Researcher: The target is a nucleotidyltransferase domain protein from Synergistales: MLTREIVETAHPLKIVLFGKADKGRWANDVDLLVVVPEEVPLRQTAFMLRERMRRTAVPFKLIITTPNDLEEPKRPLGLIYRHIIESGRVIYAA

The starting nanobody, numbered sequentially along its chain, is: QVQLQESGGGLVQAGGSLRLSCAASGNNFRIYDMGWYRQAPGKEREFVAGITREGVTAYADSVKGRFTISRDNAKNTVYLQMNSLKPEDTAVYYCAVEAASPGNPNKKYVYWGQGTQVTVSS

Computed backbone of the complex, before any changes:
Amino acid sequence: MLTREIVETAHPLKIVLFGKADKGRWANDVDLLVVVPEEVPLRQTAFMLRERMRRTAVPFKLIITTPNDLEEPKRPLGLIYRHIIESGRVIYAA
Amino acid sequence: QVQLQESGGGLVQAGGSLRLSCAASGNNFRIYDMGWYRQAPGKEREFVAGITREGVTAYADSVKGRFTISRDNAKNTVYLQMNSLKPEDTAVYYCAVEAASPGNPNKKYVYWGQGTQVTVSS
Repeated sequence: MLTREIVETAHPLKIVLFGKADKGRWANDVDLLVVVPEEVPLRQTAFMLRERMRRTAVPFKLIITTPNDLEEPKRPLGLIYRHIIESGRVIYAA
Repeated sequence: QVQLQESGGGLVQAGGSLRLSCAASGNNFRIYDMGWYRQAPGKEREFVAGITREGVTAYADSVKGRFTISRDNAKNTVYLQMNSLKPEDTAVYYCAVEAASPGNPNKKYVYWGQGTQVTVSS
């Protein structure tokens, strides 16, 4: 349901579910990293998706990014995204 | 250009606390990820903590449980609360900020602060 709405809205390349998967009952359960094509307007897309997710009444974090931003090696703050990918699970891939 | 103003460094006894702040400003820049690095004399600069716009955090193993990163998106300011400080935490702490211009939101650059000294005495 939520995955379908994201796909129809943003046409993503990939969706990663992350957070504390091993101990998920103690943390926010709906945290998503959504990878979209480079041409997608990130700000507008993020706003639309967050508004839709607010209706779930479940705490969430939504990160929208692109392959270039995600895959750029050695960027100083890239360790945040490495953590997300290592702790997460791909739930959709185009 | 993004300008970074760091504050909060200083001298503190082991076991004490400090709170670092870094405010990012600039004409029509969109601020994304923010974080902190540190560099002790004779060592390479190392990652300390980072936080995304959405509030997702990551920490170096050496500071987990003692340091907390947070941010205020309205002020484009990142904070580092450093508790239970050890002499090994002595370093110059650098703010790092990713930002993009309004004209190309997918092209991001990293800006560094000038650094603030943190000294932890035993």

Modeller: Every structure and every change in binding described here is a prediction, and none is a measurement.

Researcher: What happens with glutamate 54 to aspartate and glycine 55 to isoleucine, in CDR2?

Modeller: Predicted binding is essentially unchanged, so the starting design stays as the current lead. Glu54 forms a salt bridge with target Arg50 and rests against Leu62 and Ile63, contacts the shorter aspartate gives up. Ile55 adds a backbone hydrogen bond to target Lys61, which may compensate.

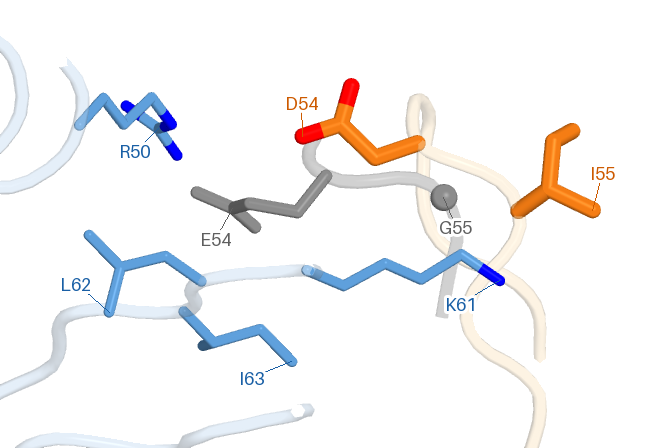
Glutamate 54 to aspartate and glycine 55 to isoleucine beside target Arg50, Lys61, Leu62 and Ile63, with old side chains gray, new ones orange and target residues blue. The close-ups each come from a single predicted structure, whose polar contacts are dashed; the description keeps to bonds found in a majority of the models.

Researcher: And alanine 58 to leucine, also in CDR2?

Modeller: That is a predicted gain, and it becomes the current lead. Alanine reaches only target Ile80, while leucine also meets Leu79 and His83. Covering more of this largely hydrophobic helix face probably explains the benefit.

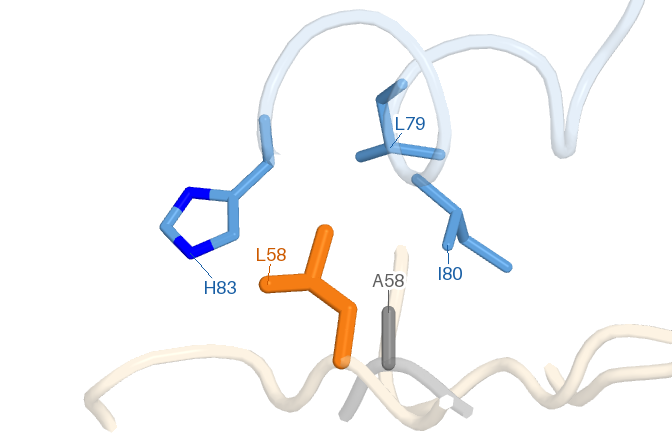
Alanine 58 to leucine beside target Leu79, Ile80 and His83.

Researcher: What about phenylalanine 29 to tyrosine in CDR1, with proline 105 to leucine in CDR3?

Modeller: No real change is predicted, and neither is kept. Position 29 has no lasting target contact with either ring. Leu105 leans on target Arg43, which proline only grazes, to no evident benefit.

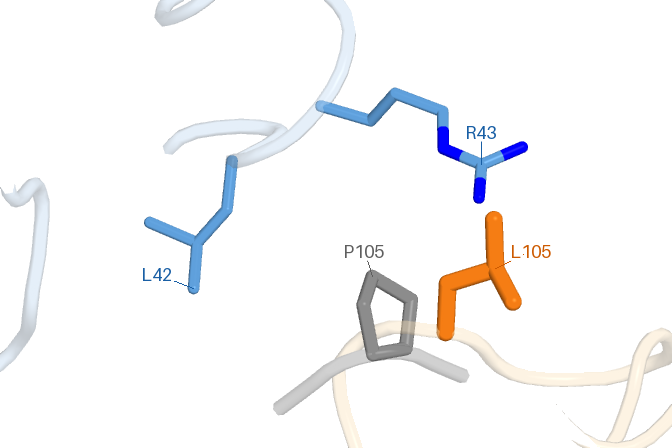
Proline 105 to leucine near target Leu42 and Arg43.

Researcher: Take glycine 35 to tyrosine in CDR1, with threonine 52 to asparagine and glutamate 54 to proline.

Modeller: This mutant shows a large predicted loss, with no reliable placement on the target. In the current lead, Gly35 lies near target Leu77, Thr52 contacts Ile80 and Tyr81, and Glu54 touches Ile63. A bulky ring could crowd the interface, or proline could distort CDR2, but the effects cannot be separated.

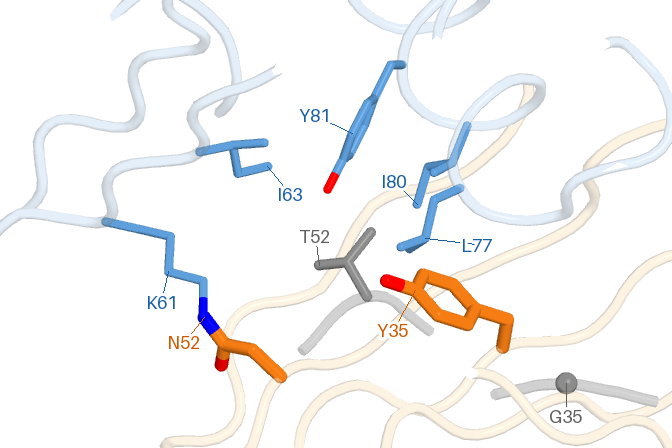
Glycine 35 to tyrosine and threonine 52 to asparagine near target Lys61, Ile63, Leu77, Ile80 and Tyr81.

Researcher: How about glycine 35 to arginine with alanine 96 to valine in CDR3?

Modeller: The pair is predicted to destabilize the complex severely, and the binding arrangement becomes uncertain. Both original residues are small and skim target Leu77, with Ala96 also near Pro76. Larger side chains may leave that helix too little room.

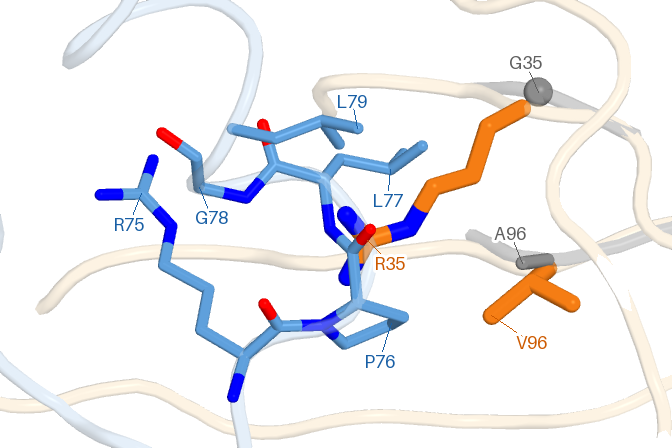
Glycine 35 to arginine and alanine 96 to valine, overlaid on the earlier design's pose, near target Arg75 through Leu79.

Researcher: Consider aspartate 33 to valine in CDR1, plus tyrosine 109 to threonine and valine 110 to aspartate in CDR3.

Modeller: Together they are predicted to strengthen binding, and all three join the current lead. Val33 gives up aspartate's salt bridge to target Arg75 and hydrogen bond to Tyr81, and nestles against Leu77, Ile80 and Tyr81. Asp110 takes over the Arg75 bridge, keeps valine's Pro76 contact and hydrogen-bonds to the Leu77 backbone. Thr109 only brushes Arg75. The acid seems to have moved to a better place, leaving a nonpolar group against the hydrophobic patch.

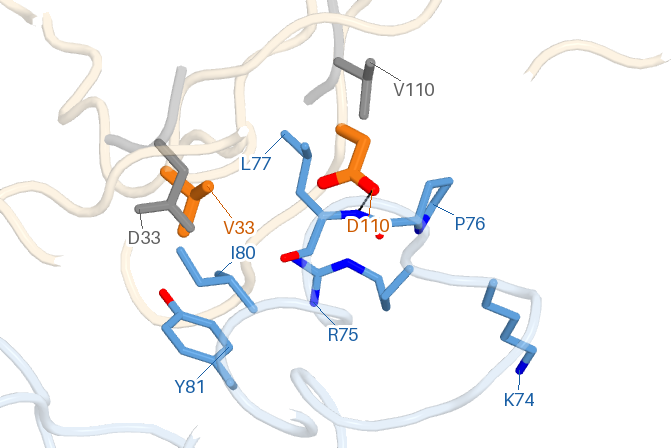
Aspartate 33 to valine and valine 110 to aspartate beside target Arg75, Pro76, Leu77, Ile80 and Tyr81.

Researcher: What do valine 33 to tyrosine, lysine 108 to arginine and aspartate 110 to alanine do?

Modeller: They are predicted to weaken binding sharply. Ala110 loses the salt bridge to target Arg75 and the hydrogen bond to Leu77. Tyr33 trades the Tyr81 contact for Pro76, while Arg108, in CDR3, retains lysine's bridge to target Asp69. The missing acid and the larger ring are both plausible causes.

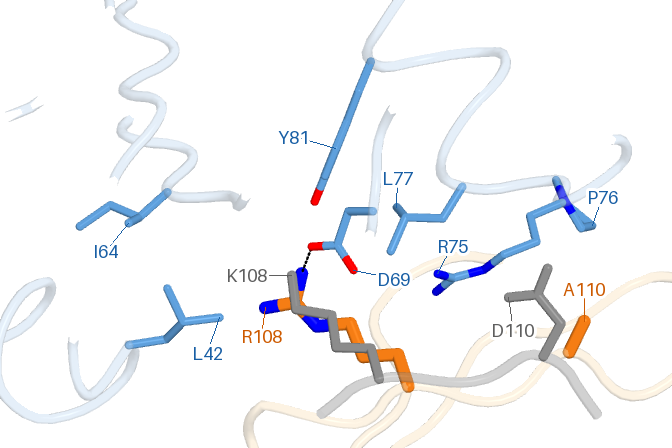
Lysine 108 to arginine and aspartate 110 to alanine near target Asp69, Arg75, Pro76 and Leu77.

Researcher: And arginine 30 to aspartate in CDR1, leucine 58 to asparagine, and asparagine 106 to phenylalanine in CDR3?

Modeller: The result is a predicted loss. Asp30 turns a like-charge encounter with target Arg43 into a salt bridge, and Phe106 settles against Glu39, Val40 and Pro41. But Asn58 loses target Leu79 and puts a polar amide beside Ile80, which may outweigh those additions.

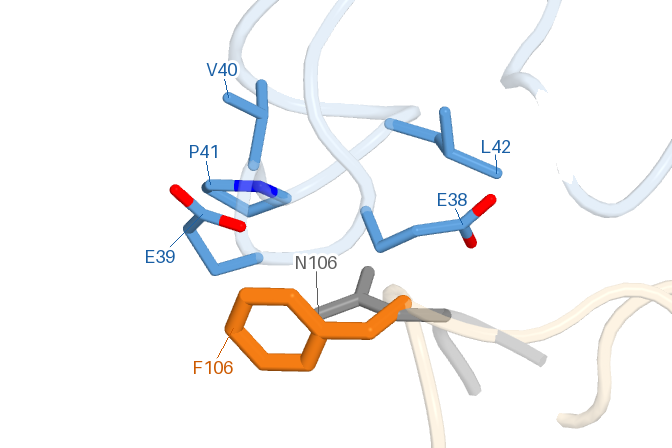
Asparagine 106 to phenylalanine beside target Glu38 through Leu42.

Researcher: What about valine 33 to tryptophan, threonine 109 to tyrosine and aspartate 110 to alanine?

Modeller: A large loss is predicted, and the nanobody finds no dependable position. Tryptophan may be too big for valine's place against target Leu77, Ile80 and Tyr81, and alanine cannot pair with Arg75. Without a trustworthy structure, both explanations are tentative.

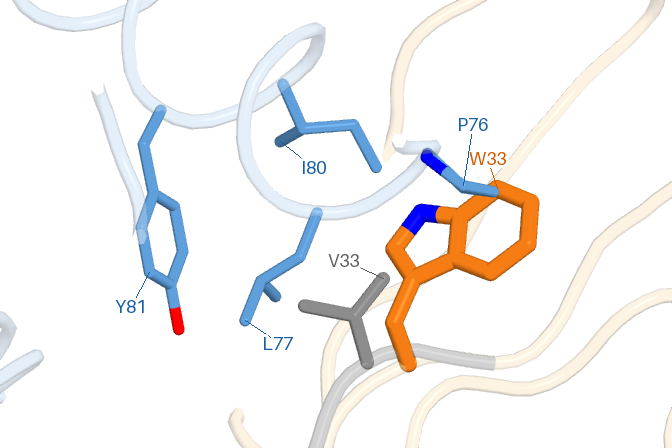
Valine 33 to tryptophan near target Pro76, Leu77, Ile80 and Tyr81.

Researcher: How does phenylalanine 29 to tyrosine fare with glycine 50 to glutamine in CDR2?

Modeller: This mutant is predicted to stabilize the complex and becomes the current lead. Where glycine hardly reaches target Ile80, glutamine hydrogen-bonds to the backbone at Pro76 and Ile80 and lies against Leu77. Tyr29 still has no steady contact, so Gln50 is the likelier contributor, although it is never tested alone.

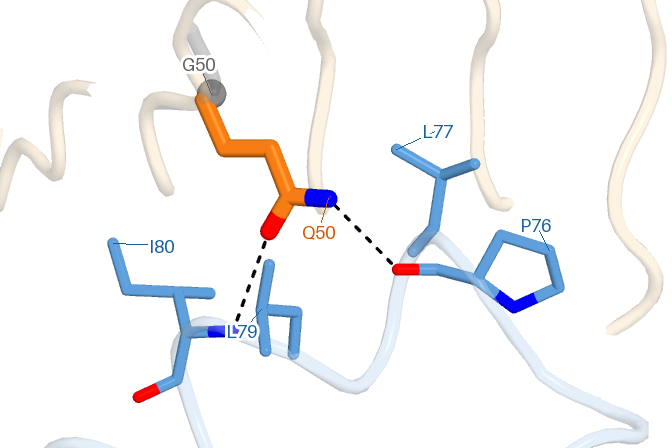
Glycine 50 to glutamine beside target Pro76, Leu77, Leu79 and Ile80.

Researcher: What if the only mutation is valine 33 to aspartate?

Modeller: That brings a large predicted loss. Aspartate hydrogen-bonds to target Tyr81 but loses Ile80, and it does not recover its original Arg75 salt bridge now that Asp110 is present. An unpaired charge beside target Leu77 is probably costly to bury. This single mutation shows that the current lead depends on Val33.

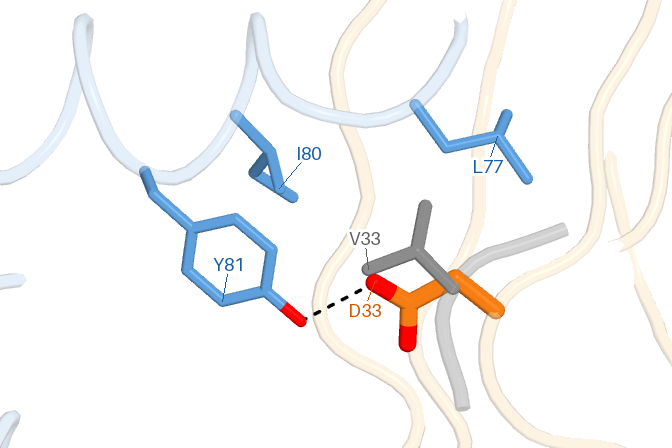
Valine 33 to aspartate beside target Leu77, Ile80 and Tyr81.

Researcher: And tyrosine 32 to phenylalanine with glycine 35 to asparagine, both in CDR1?

Modeller: Binding is predicted to weaken. Position 32 stays marginal with either ring. Asn35 gains a hydrogen bond to the backbone of target Leu77, but the nanobody's Asp110 loses its own bond there. The new bond may simply displace an existing one.

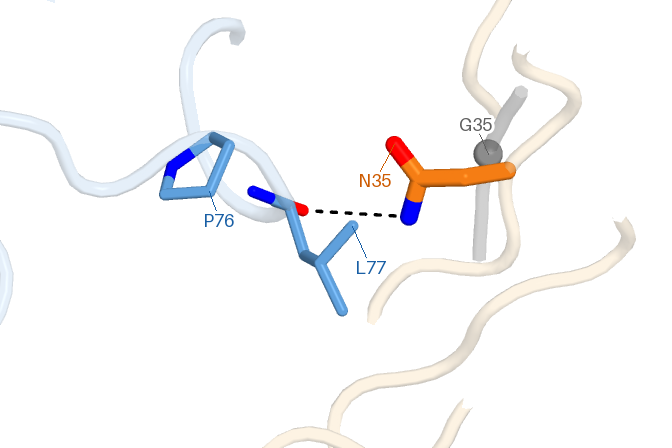
Glycine 35 to asparagine beside target Pro76 and Leu77.

Researcher: What comes of valine 33 to leucine with leucine 58 to tryptophan?

Modeller: They are predicted to destabilize the complex greatly. Each touches the same target residues as before, so their own contacts do not explain it. Elsewhere, the nanobody's Gln50 and Trp112 shift from target Pro76 to Leu77, hinting that the extra bulk changes how the helix sits.

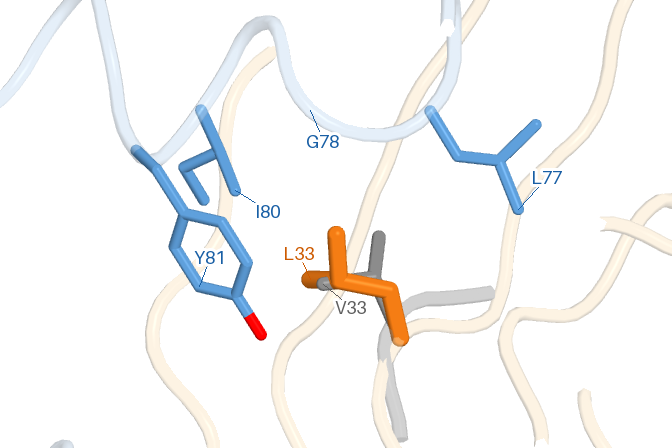
Valine 33 to leucine near target Leu77, Gly78, Ile80 and Tyr81.

Researcher: Take tyrosine 32 to alanine with threonine 52 to glutamine.

Modeller: The predicted loss is large, and no convincing arrangement emerges. Thr52 normally sits against target Ile80, where a longer polar chain may fit badly. Tyr32 only grazes target Arg43 and Tyr81, though its ring could support CDR1's shape.

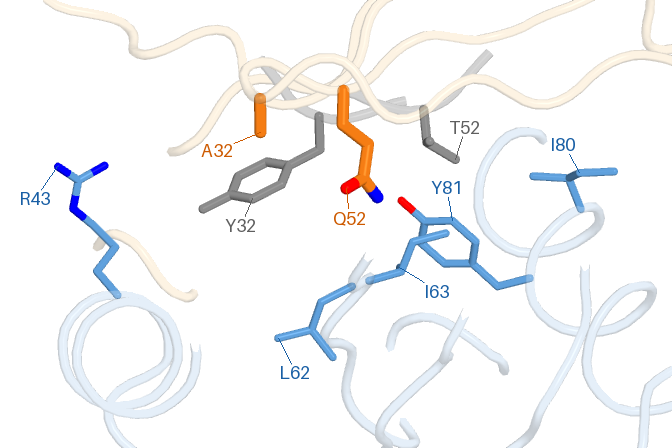
Threonine 52 to glutamine and tyrosine 32 to alanine near target Arg43, Leu62, Ile63, Ile80 and Tyr81.

Researcher: What about arginine 30 to phenylalanine alone?

Modeller: Predicted binding stays about level, so arginine remains. Phenylalanine keeps the contact with target Arg43 and removes the neighbouring positive charge. That apparent repulsion seems to cost little, perhaps because water screens it.

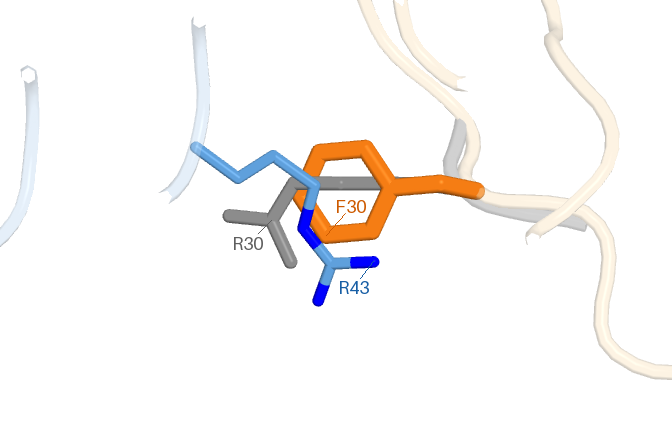
Arginine 30 to phenylalanine beside target Arg43.

Researcher: And glutamate 98 to glutamine, lysine 108 to arginine and aspartate 110 to glutamate, all in CDR3?

Modeller: These give a predicted gain and are carried into the current lead. Gln98 keeps the hydrogen bond to target Tyr81 and sheds a negative charge near Asp69, at the price of a salt bridge to Arg75. Arg108 keeps the Asp69 bridge and adds hydrogen bonds to Tyr81 and the Ile64 backbone. Glu110 lies along target Arg75, Pro76 and Leu77, retaining the Leu77 backbone bond but not aspartate's salt bridge. Less repulsion and richer hydrogen bonding may explain the gain, which belongs to the set.

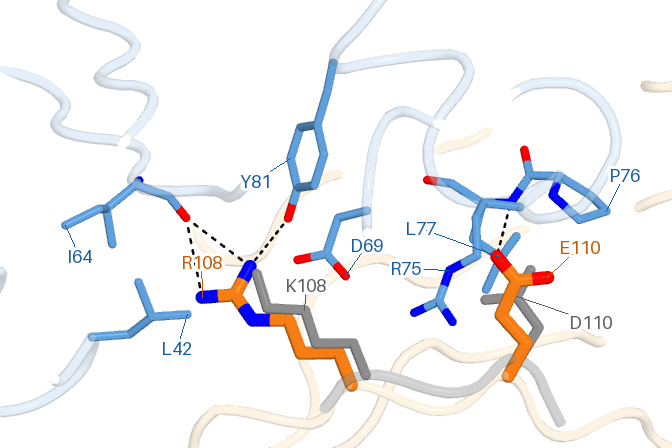
Lysine 108 to arginine and aspartate 110 to glutamate near target Ile64, Asp69, Arg75, Leu77 and Tyr81.

Researcher: How about arginine 30 to tryptophan, valine 56 to leucine in CDR2, and glutamate 110 to valine?

Modeller: This combination is predicted to weaken binding greatly. Trp30 still touches target Arg43, and Leu56 exchanges Ile80 for Ile63. Val110 holds only target Pro76, losing Arg75 and the Leu77 hydrogen bond. The nanobody's Tyr37 and Gln50 also lose their bonds to the Pro76 backbone, suggesting a disturbed grip on the helix.

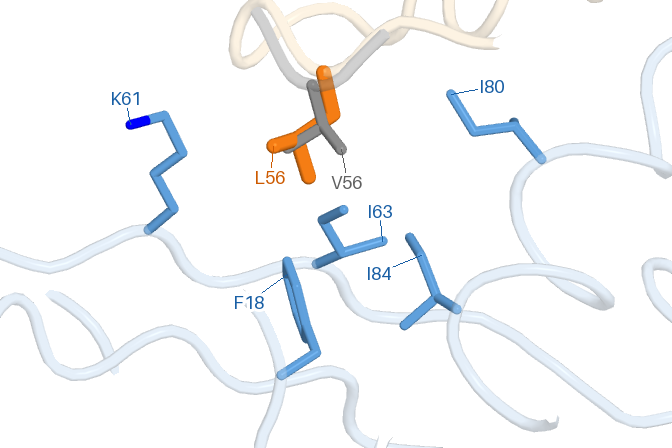
Valine 56 to leucine near target Phe18, Lys61, Ile63, Ile80 and Ile84.

Researcher: And leucine 58 to valine with glutamate 110 to proline?

Modeller: A loss is predicted. The shorter Val58 no longer reaches target Leu79, while Pro110 scarcely meets Arg75 or Leu77 and lacks glutamate's hydrogen bond. Either change could be responsible.

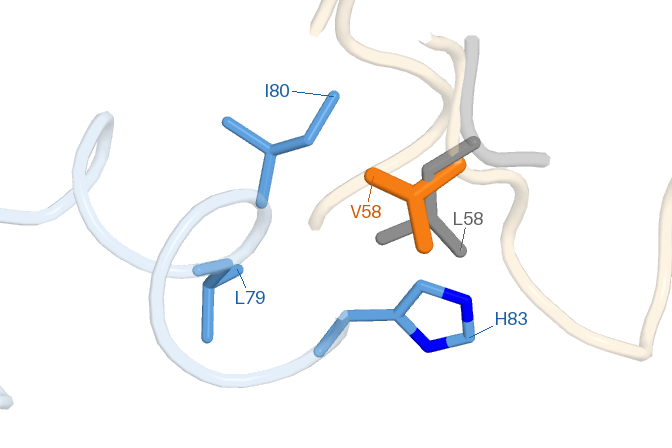
Leucine 58 to valine beside target Leu79, Ile80 and His83.

Researcher: What about threonine 52 to valine, asparagine 106 to tryptophan and glutamate 110 to glutamine?

Modeller: That mutant suffers a large predicted loss, with none of the new residues holding a steady contact. Thr52's contacts with target Ile63 and Ile80 disappear, as do Asn106's hydrogen bonds to the backbone at Glu38, Val40 and Leu42, and Glu110's hold on Arg75 through Leu77. Such widespread change suggests the nanobody has shifted, so no one mutation can be blamed.

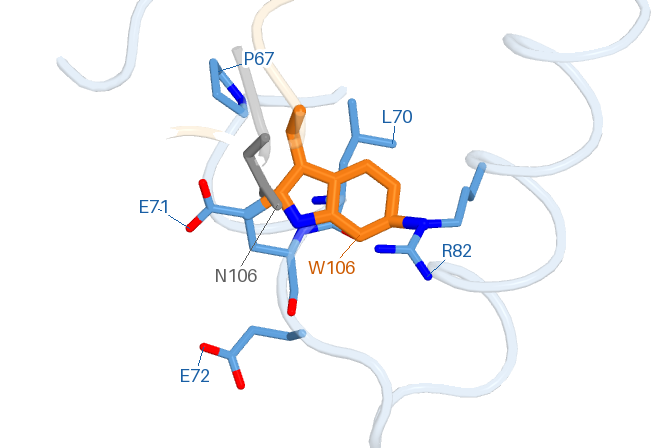
Asparagine 106 to tryptophan, with the old binder overlaid on the new pose, near target Pro67, Leu70, Glu71, Glu72 and Arg82.

Researcher: Which design comes out best overall?

Modeller: The one carrying Tyr29, Val33, Gln50, Leu58, Gln98, Arg108, Thr109 and Glu110. It shows a large predicted gain over the start, with a confidently modelled interface.

Its sequence is: QVQLQESGGGLVQAGGSLRLSCAASGNNYRIYVMGWYRQAPGKEREFVAQITREGVTLYADSVKGRFTISRDNAKNTVYLQMNSLKPEDTAVYYCAVQAASPGNPNKRTEYWGQGTQVTVSS

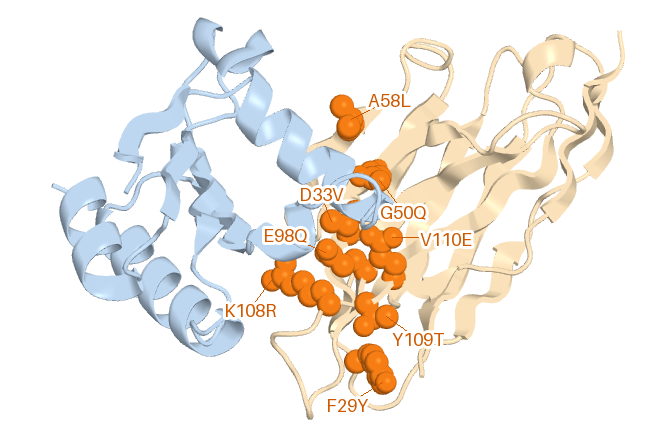
The final complex, with the target pale blue, the binder pale orange and side chains that differ from the start as orange spheres.

Researcher: So what does this target want from a binder?

Modeller: The predictions favor a close fit around target Pro76 through His83. On the nanobody, that means a compact hydrophobic valine at 33 and a leucine at 58, long enough to reach target Leu79. Both have support from single mutations. Gln50 and framework Tyr37 supply hydrogen bonds to the helix backbone, while Thr52, Glu54 and Val56 cover the neighbouring strand around target Lys61 and Ile63.

In CDR3, the favored combination is a neutral amide at 98 for target Tyr81, arginine at 108 for Asp69, and an acid at 110 that lies by Arg75 and bonds to the Leu77 backbone. Asn106 contacts the backbone around target Val40. Positions 29 and 30 appear more tolerant.

The predictions argue against aspartate at 33. They also disfavor enlarging 33 or 35, replacing Thr52 or Leu58, and removing the acid at 110, although those warnings all come from mutants with several changes at once.